Client: The target is a 4'-phosphopantetheinyl transferase domain-containing protein from Oleiagrimonas: MPARASRDLSDDAVHVWRLPYRRGEGRAPLRRLLAAYLDTTSDRVQFHDGEHGRPVLRDAPTALDFNWSHSGDIALVAIARGLPQLGIDIEVSRPRPRALALAERFFAIDEHTRIAALPDTQRTDAFLRLWTAKEAVLKGLGEGLRYGLHRVAFRLVEGEPVAHAFDGPVGPPGAWQLHPLARPDFTACLAWRGAPRRVHWLHMTES

The starting nanobody, numbered sequentially along its chain, is: QVQLQESGGGLVQAGGSLRLSCAASGNERELKIMGWYRQAPGKEREFVAAIAGDGHTSYADSVKGRFTISRDNAKNTVYLQMNSLKPEDTAVYYCASLLYDYWGQGTQVTVSS

Backbone model:
């Protein structure tokens, strides 16, 4: 239960919630979850959007940080204390016939070359693992795609994204903690800039 | 479902200009990377331009300097401004949501010499 889990959010933890999500709900599931962490009602949870559209709490009295992403019928919400550069991204598993073309246009040359060398049946999964890792880092940094996905480059090692070369204000790869998560129905990555923390993976059932 | 509807095509003389529009419906993730492709008779569909939600753009070499892709996120509309048109630009132009591979029905552009 979110109220119980909120009591366990220490300064050395990150909570990641998997929520059901339905088209048209907007930020309602996010508000309900954060209300439990803020000990308030969901109608009192208010946001403002940063320059690149990342919602932040308007009136949070503590250093409660979050980021979220939804794809298909799944949402992921990452929550932590004192971790302002926290990002998470999810993409449901479905065909992406433009994956190789998108990698060619937006990824680093080496990343595109490695995807292109894979059997066709493996390219979408490889693309999504790189995509979600890049997005998680850029969301944590507070930047959008204008930063350039090629400047935040990864390699897949045994199928998992490993930071390879980061350019510009994102800083060195070693400054970031990366927690990829892949399941048959989705690909995701959690990232933050800072010291390692314990990640608690939590599920909310349909209400 | 994402729905994409192109408009603004037509007949124009070489050297002229046209502005294509693509009205889009979908959530932020589905519309995160939008683009234009074109298909001339007897040829494969080819990339023209792409734009991300925060304005990053990419162009095919054949249109750089002549075409400009832009978007109005408040209206969920993507534009392709086509200047200095050449007969080889004659094609059906398709709007697309590239990450999710949704396509419009296309709009005809014909450039006469």
């Amino acid at each position: 239960m979110p109220a119980r889990a909120s009591r366990d959010l220490s300064d050395d933890a990150v909570h990641v919630w998997r929520l059901p999500y339905r088209r048209g709900e907007g930020r309602a599931p996010l508000r309900r979850l954060l209300a439990a962490y803020l000990d308030t009602t969901s109608d009192r949870v208010q946001f403002h959007d940063g320059e690149h559209g990342r919602p932040v709490l308007r009136d949070a009295p503590t250093a409660l940080d979050f980021n979220w992403s939804h794809s298909g019928d799944i949402a992921l919400v990452a929550i932590a204390r004192g971790l302002p550069q926290l990002g998470i991204d999810i993409e449901v598993s479905r065909p992406r016939p433009r994956a190789l073309a998108l990698a060619e246009r937006f990824f680093a040359i080496d990343e595109h070359t490695r995807i292109a060398a894979l059997p066709d049946t493996q390219r979408t999964d490889a693309f999504l693992r790189l995509w979600t890792a890049k997005e998680a880092v850029l969301k944590g940094l507070g930047e959008g795609l204008r930063y350039g996905l090629h400047r935040v480059a990864f390699r897949l090692v045994e199928g998992e994204p490993v930071a390879h070369a980061f350019d510009g204000p994102v800083g060195p790869p070693g400054a970031w903690q990366l927690h990829p998560l892949a399941r048959p129905d989705f690909t995701a990555c959690l990232a933050w800039r800072g010291a390692p923390r314990r990640v608690h993976w939590l599920h909310m059932t349909e209400s | 479902q994402v729905q994409l509807q192109e408009s603004g095509g037509g007949l124009v003389q070489a050297g002229g200009s046209l502005r294509l529009s693509c009205a889009a419906s979908g959530n932020e993730r589905e519309l995160k990377i939008m683009g234009w492709y074109r298909q001339a008779p007897g040829k494969e569909r080819e990339f023209v331009a792409a734009i991300a939600g925060d304005g990053h753009t990419s162009y095919a070499d054949s249109v750089k300097g002549r075409f400009t892709i832009s978007r109005d996120n408040a209206k969920n509309t993507v534009y392709l401004q086509m200047n200095s048109l050449k007969p080889e630009d004659t094609a059906v132009y398709y709007c697309a949501s590239l990450l999710y591979d949704y396509w419009g029905q296309g709009t005809q552009v014909t450039v006469s010499s």

Consultant: Every structure and binding effect discussed here comes from prediction, not measurement.

Client: The first trial is D101N. In the binder's CDR3, Asp101 rests against the target's Pro97 and forms a salt bridge with Arg98. Does the variant hold onto the target any differently?

Consultant: Yes, its predicted hold is far weaker. Asn101 still touches Pro97, but the salt bridge is gone. The side chains are nearly the same shape, so the missing charge is the likely cause.

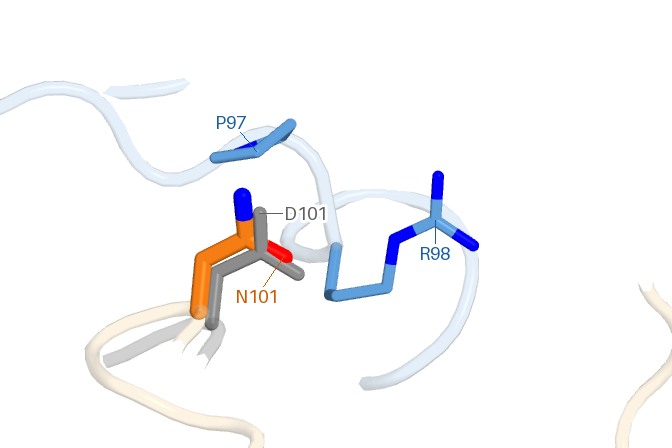
D101N beside the target's Pro97 and Arg98, with the old side chain gray, the new one orange and target residues blue. In every panel, a dashed line is a polar contact in that particular model; some don't hold up in repeat predictions, and the text doesn't count them.

Client: The binder's Tyr100 hydrogen-bonds to the target's Ser71 and Glu91 and lies against Arg94. In what direction, if any, would Y100P move binding?

Consultant: Sharply downward in the prediction, and no reliable bound arrangement emerges. Proline lacks the hydroxyl and restricts the backbone, so it may distort CDR3.

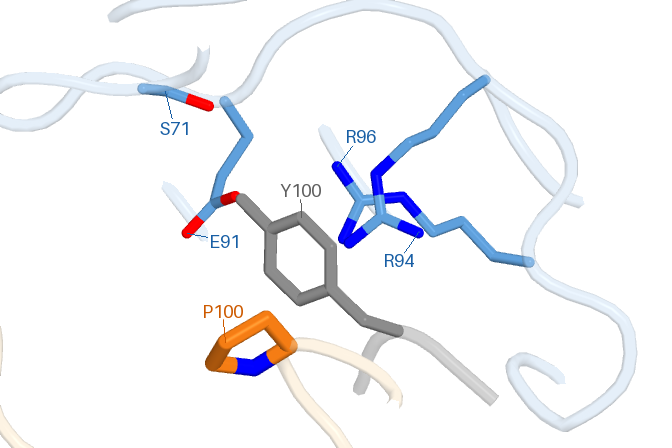
Y100P with the target's Ser71, Glu91, Arg94 and Arg96.

Client: Y100N replaces that same tyrosine with a small amide. How well does the binder bind then?

Consultant: Probably about as well as before, by the prediction. Asn100 gives up Ser71 and Glu91 but hydrogen-bonds to the target's Arg94 and Arg96, while the binder's Glu28 picks up the target's His52 and Leu145. These gains may offset the losses. The starting design remains the parent.

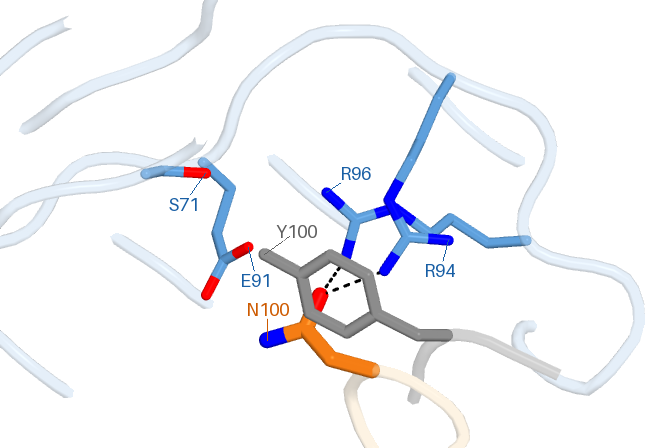
Y100N with the target's Ser71, Glu91, Arg94 and Arg96.

Client: What consequence does D101W have, given the aspartate's contacts with the target's Pro97 and Arg98?

Consultant: Predicted binding becomes much weaker, with no trustworthy placement of the binder. Tryptophan adds bulk and, like asparagine, removes the negative charge that presumably suits Arg98.

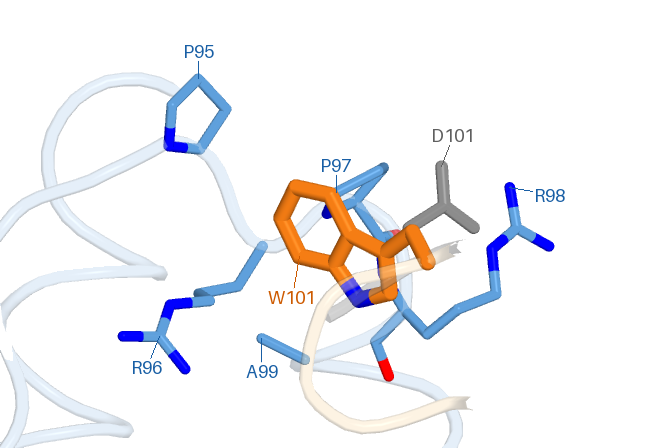
D101W, laid onto the parent's pose, with the target's Pro95, Arg96, Pro97, Arg98 and Ala99.

Client: Also in CDR3, Leu98 sits against the target's Leu102. Does L98F raise, lower or preserve binding?

Consultant: It lowers predicted binding greatly, and the binder's position becomes uncertain. Phenylalanine is also hydrophobic, so its larger, flat ring may simply not fit, though there are no dependable contacts to confirm that.

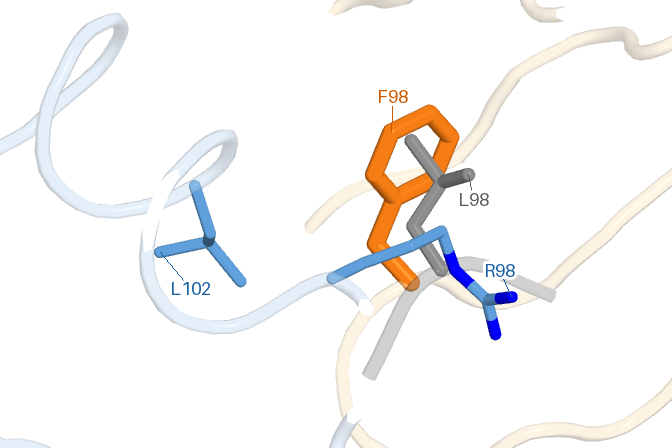
L98F with the target's Arg98 and Leu102.

Client: In CDR1, Arg29 forms salt bridges with the target's Asp89 and Glu91. It hydrogen-bonds to Ser69 and the backbone of His70 and Ile90, touches Ser71, and lies near the positive Lys139. What happens when the binder carries R29K?

Consultant: Predicted binding improves, and this variant becomes the parent. Lys29 keeps the salt bridges and the bond to Ile90, and nestles against His70, Ser71 and Glu91. It is no longer close to Lys139, so it plausibly satisfies the acidic pocket with less repulsion. The gain comes even though the binder's Leu98 slips away from the target's Leu102 in this model.

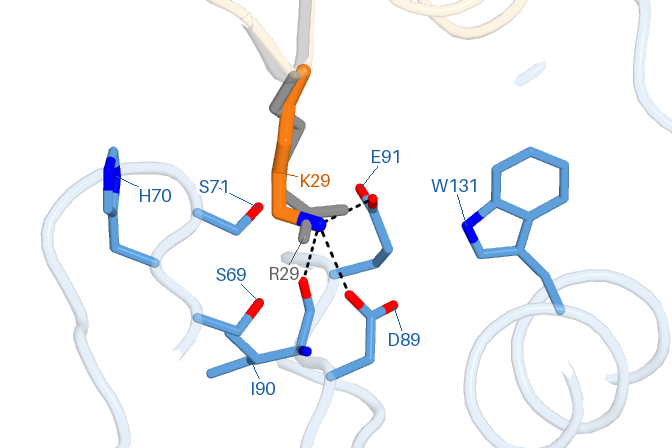
R29K with the target's Ser69, His70, Ser71, Asp89, Ile90, Glu91 and Trp131.

Client: In CDR2, Ala52 touches the target's Leu145. If we swap in A52L, does the binder hold on any differently?

Consultant: Yes, it is predicted to hold on better. Leu52 reaches the target's Phe106, Trp131, Leu145 and Leu149, apparently filling a hydrophobic hollow that alanine leaves mostly empty. The binder's His56 also gains contact with the target's Arg146, while its Ile33 lets go of Phe106 and Leu145. The parent now carries R29K+A52L.

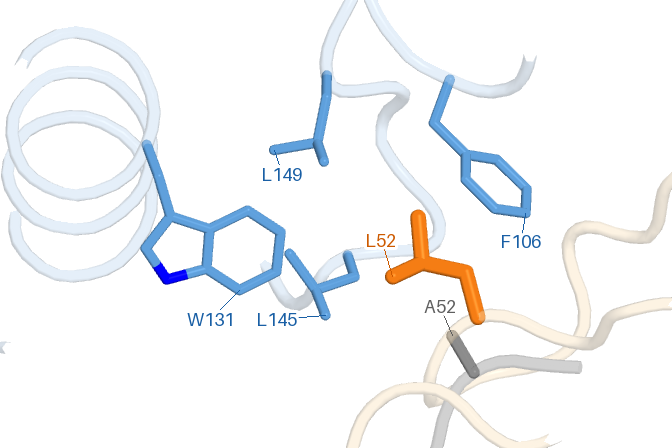
A52L with the target's Phe106, Trp131, Leu145 and Leu149.

Client: In this parent, Tyr100 still meets the target's Ser71, Glu91 and Arg94, and its backbone hydrogen-bonds to Arg94 too. Which way, if any, would Y100N move binding here?

Consultant: Downward, in the prediction. Asn100 is left bonding to Arg96. Farther away, the binder's Leu52 loses the target's Trp131 and Leu149, and its His56 loses a bond to the backbone of Arg146. The binder seems to sit differently, so a replacement that is neutral in one parent can be costly in another.

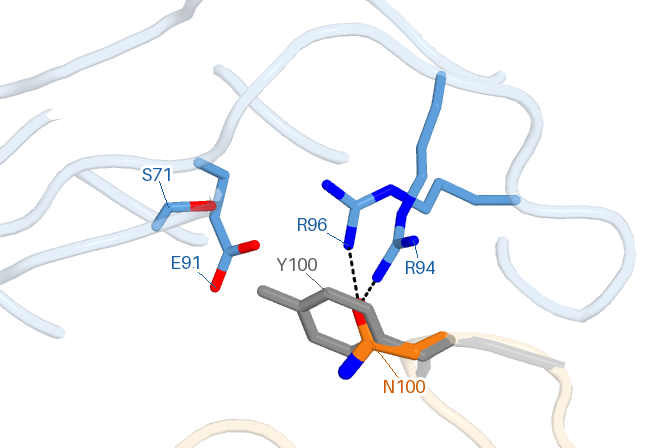
Y100N in the R29K+A52L parent, with the target's Ser71, Glu91, Arg94 and Arg96.

Client: In CDR2, Asp54 hydrogen-bonds to the backbone of the target's Leu145, leans on Arg146, and bonds to that arginine through its own backbone. After D54E, how well does the binder bind?

Consultant: About as well as before, the prediction suggests. Glu54 retains only the backbone bond to Arg146, so the aspartate's bond to Leu145 looks dispensable. The parent is unchanged.

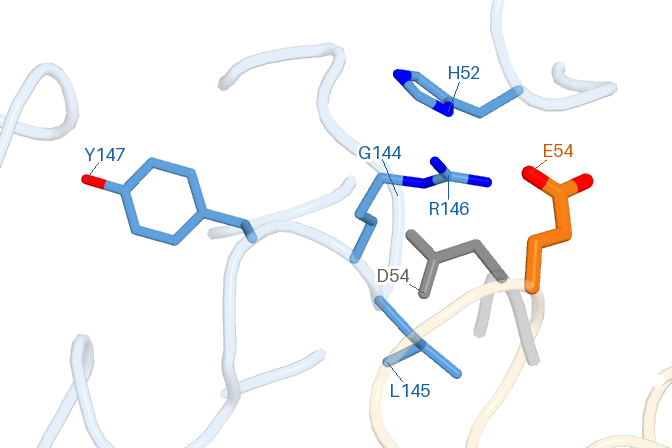
D54E with the target's His52, Gly144, Leu145, Arg146 and Tyr147.

Client: Y100A removes the ring and hydroxyl that reach the target's Ser71, Glu91 and Arg94. What is the consequence?

Consultant: Computed binding becomes weaker. Ala100 keeps just the backbone bond to Arg94. The binder's Lys29 also loses a hydrogen bond to the target's Ser69, and its Asp54 loses the backbone bond to Arg146. The tyrosine side chain probably helps steady contacts beyond its own.

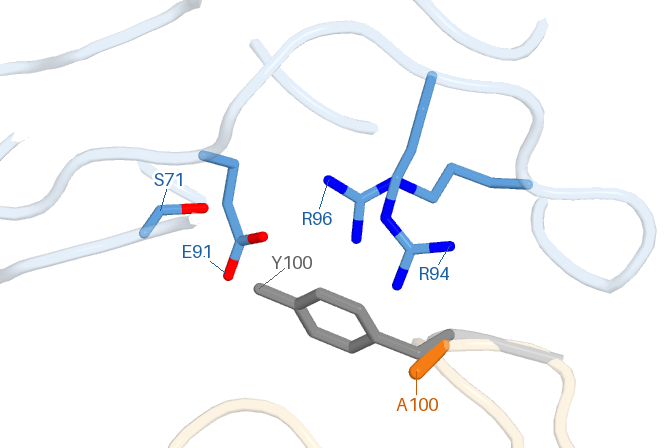
Y100A with the target's Ser71, Glu91, Arg94 and Arg96.

Client: Y100Q offers those same target residues a longer amide than asparagine. Does it raise, lower or preserve binding?

Consultant: It lowers predicted binding. Gln100 hydrogen-bonds to Arg94 but misses Ser71 and Glu91. The binder's Ser58 gains a bond to the target's Arg105, yet Leu52 again leaves Trp131 and Leu149, and Asp54 loses its backbone bond to Arg146. The new polar contacts apparently fall short of compensating.

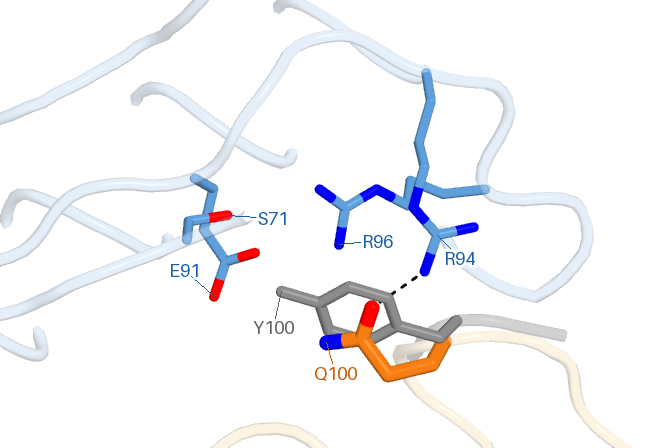
Y100Q with the target's Ser71, Glu91, Arg94 and Arg96.

Client: Back at the binder's Asp54, which contacts the target's Leu145 and Arg146, what happens with D54T?

Consultant: Binding is expected to deteriorate. Thr54 only grazes the target's His52 and Arg146, and the binder's Leu52 loses Trp131. A looser seating of CDR2 may be responsible.

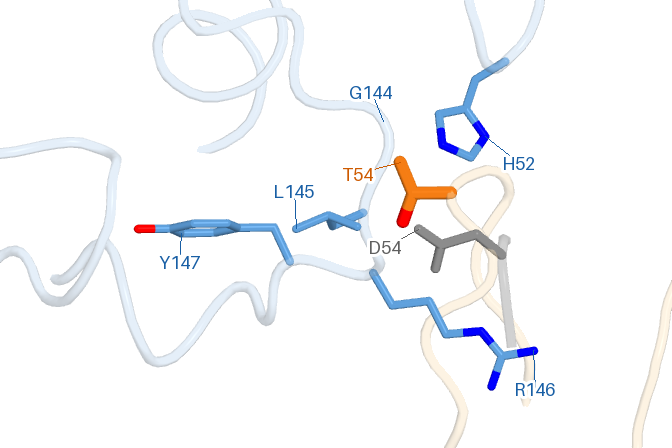
D54T with the target's His52, Gly144, Leu145, Arg146 and Tyr147.

Client: D54I puts a nonpolar side chain in that aspartate's place beside Leu145 and Arg146. Does the binder hold on any differently?

Consultant: Not really; the prediction is about the same, and the parent stays. Ile54 rests on Arg146, and the binder's His56 gains a hydrogen bond to the backbone of the target's Gly148. So neither charge nor branching explains threonine's result. What aspartate, glutamate and isoleucine share is a definite contact with Arg146, which may be what counts.

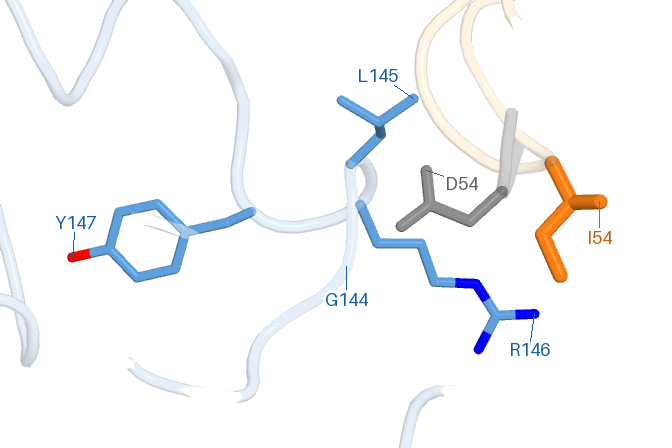
D54I with the target's Gly144, Leu145, Arg146 and Tyr147.

Client: Y100R places a positive charge where the tyrosine meets the target's Ser71, Glu91 and Arg94. In what direction, if any, does binding move?

Consultant: Steeply downward, as modelled. Arg100 touches Ser71 and forms a salt bridge with Glu91, but it also sits close to the target's Arg94 and Arg96. The binder's Leu52 loses Trp131 and Leu149, and its His56 loses the bond to Arg146. Repulsion from the neighbouring arginines likely outweighs the salt bridge.

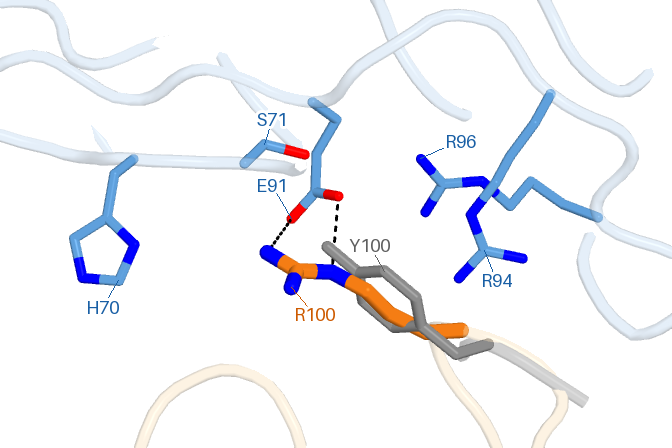
Y100R with the target's His70, Ser71, Glu91, Arg94 and Arg96.

Client: The binder's Leu98 touches the target's Leu102 in this parent. After L98K, how well does it bind?

Consultant: Probably far less well, and the prediction settles on no convincing complex. Lysine would bring a positive charge to a hydrophobic contact near the target's arginine-rich loop. Together with the phenylalanine result, this suggests that both shape and chemistry matter here.

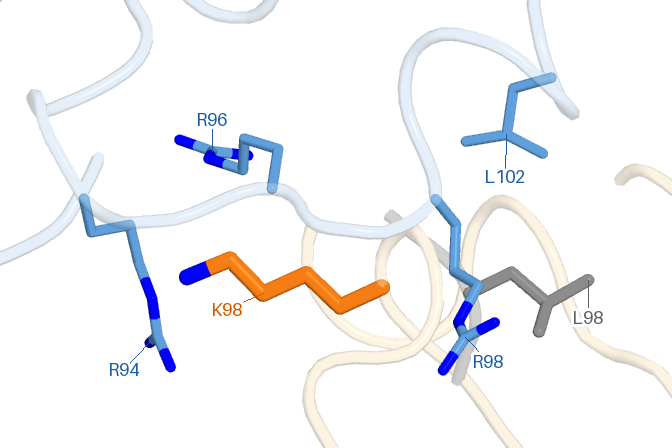
L98K, laid onto the parent's pose, with the target's Arg94, Arg96, Arg98 and Leu102.

Client: Which design comes out best overall?

Consultant: The one carrying R29K+A52L, which is predicted to bind far better than the start and has a confidently modelled interface. Its sequence is: QVQLQESGGGLVQAGGSLRLSCAASGNEKELKIMGWYRQAPGKEREFVAAILGDGHTSYADSVKGRFTISRDNAKNTVYLQMNSLKPEDTAVYYCASLLYDYWGQGTQVTVSS

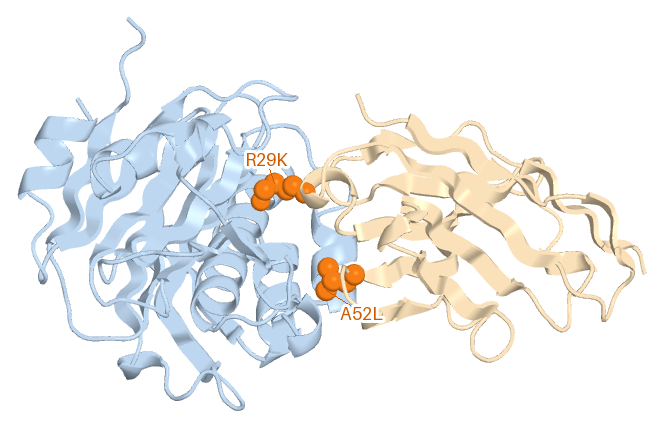
The whole final complex, with the target pale blue, the binder pale orange and the side chains that differ from the start as orange spheres.

Client: What does this target want from a binder?

Consultant: The predictions favor lysine at binder position 29, paired with the target's Asp89 and Glu91, and leucine at 52, filling the space among Phe106, Trp131, Leu145 and Leu149. In CDR3, they favor leucine at 98 against Leu102, tyrosine at 100 reaching Ser71 and Glu91, and aspartate at 101 facing Arg98. Position 54 is more forgiving, accepting aspartate, glutamate or isoleucine beside Arg146.

The binder's Glu30 and Lys32 also form salt bridges with the target's Arg23 and Glu135 respectively, and its Ile33 and Leu99 rest on Trp131, though no trial tests those positions.

The predictions argue against removing the charge at 101, putting phenylalanine or lysine at 98, or using threonine at 54. They also discourage replacing Tyr100, above all with proline or arginine. Positive charge appears to suit the target's acidic pocket, but not the stretch from Arg94 to Arg98.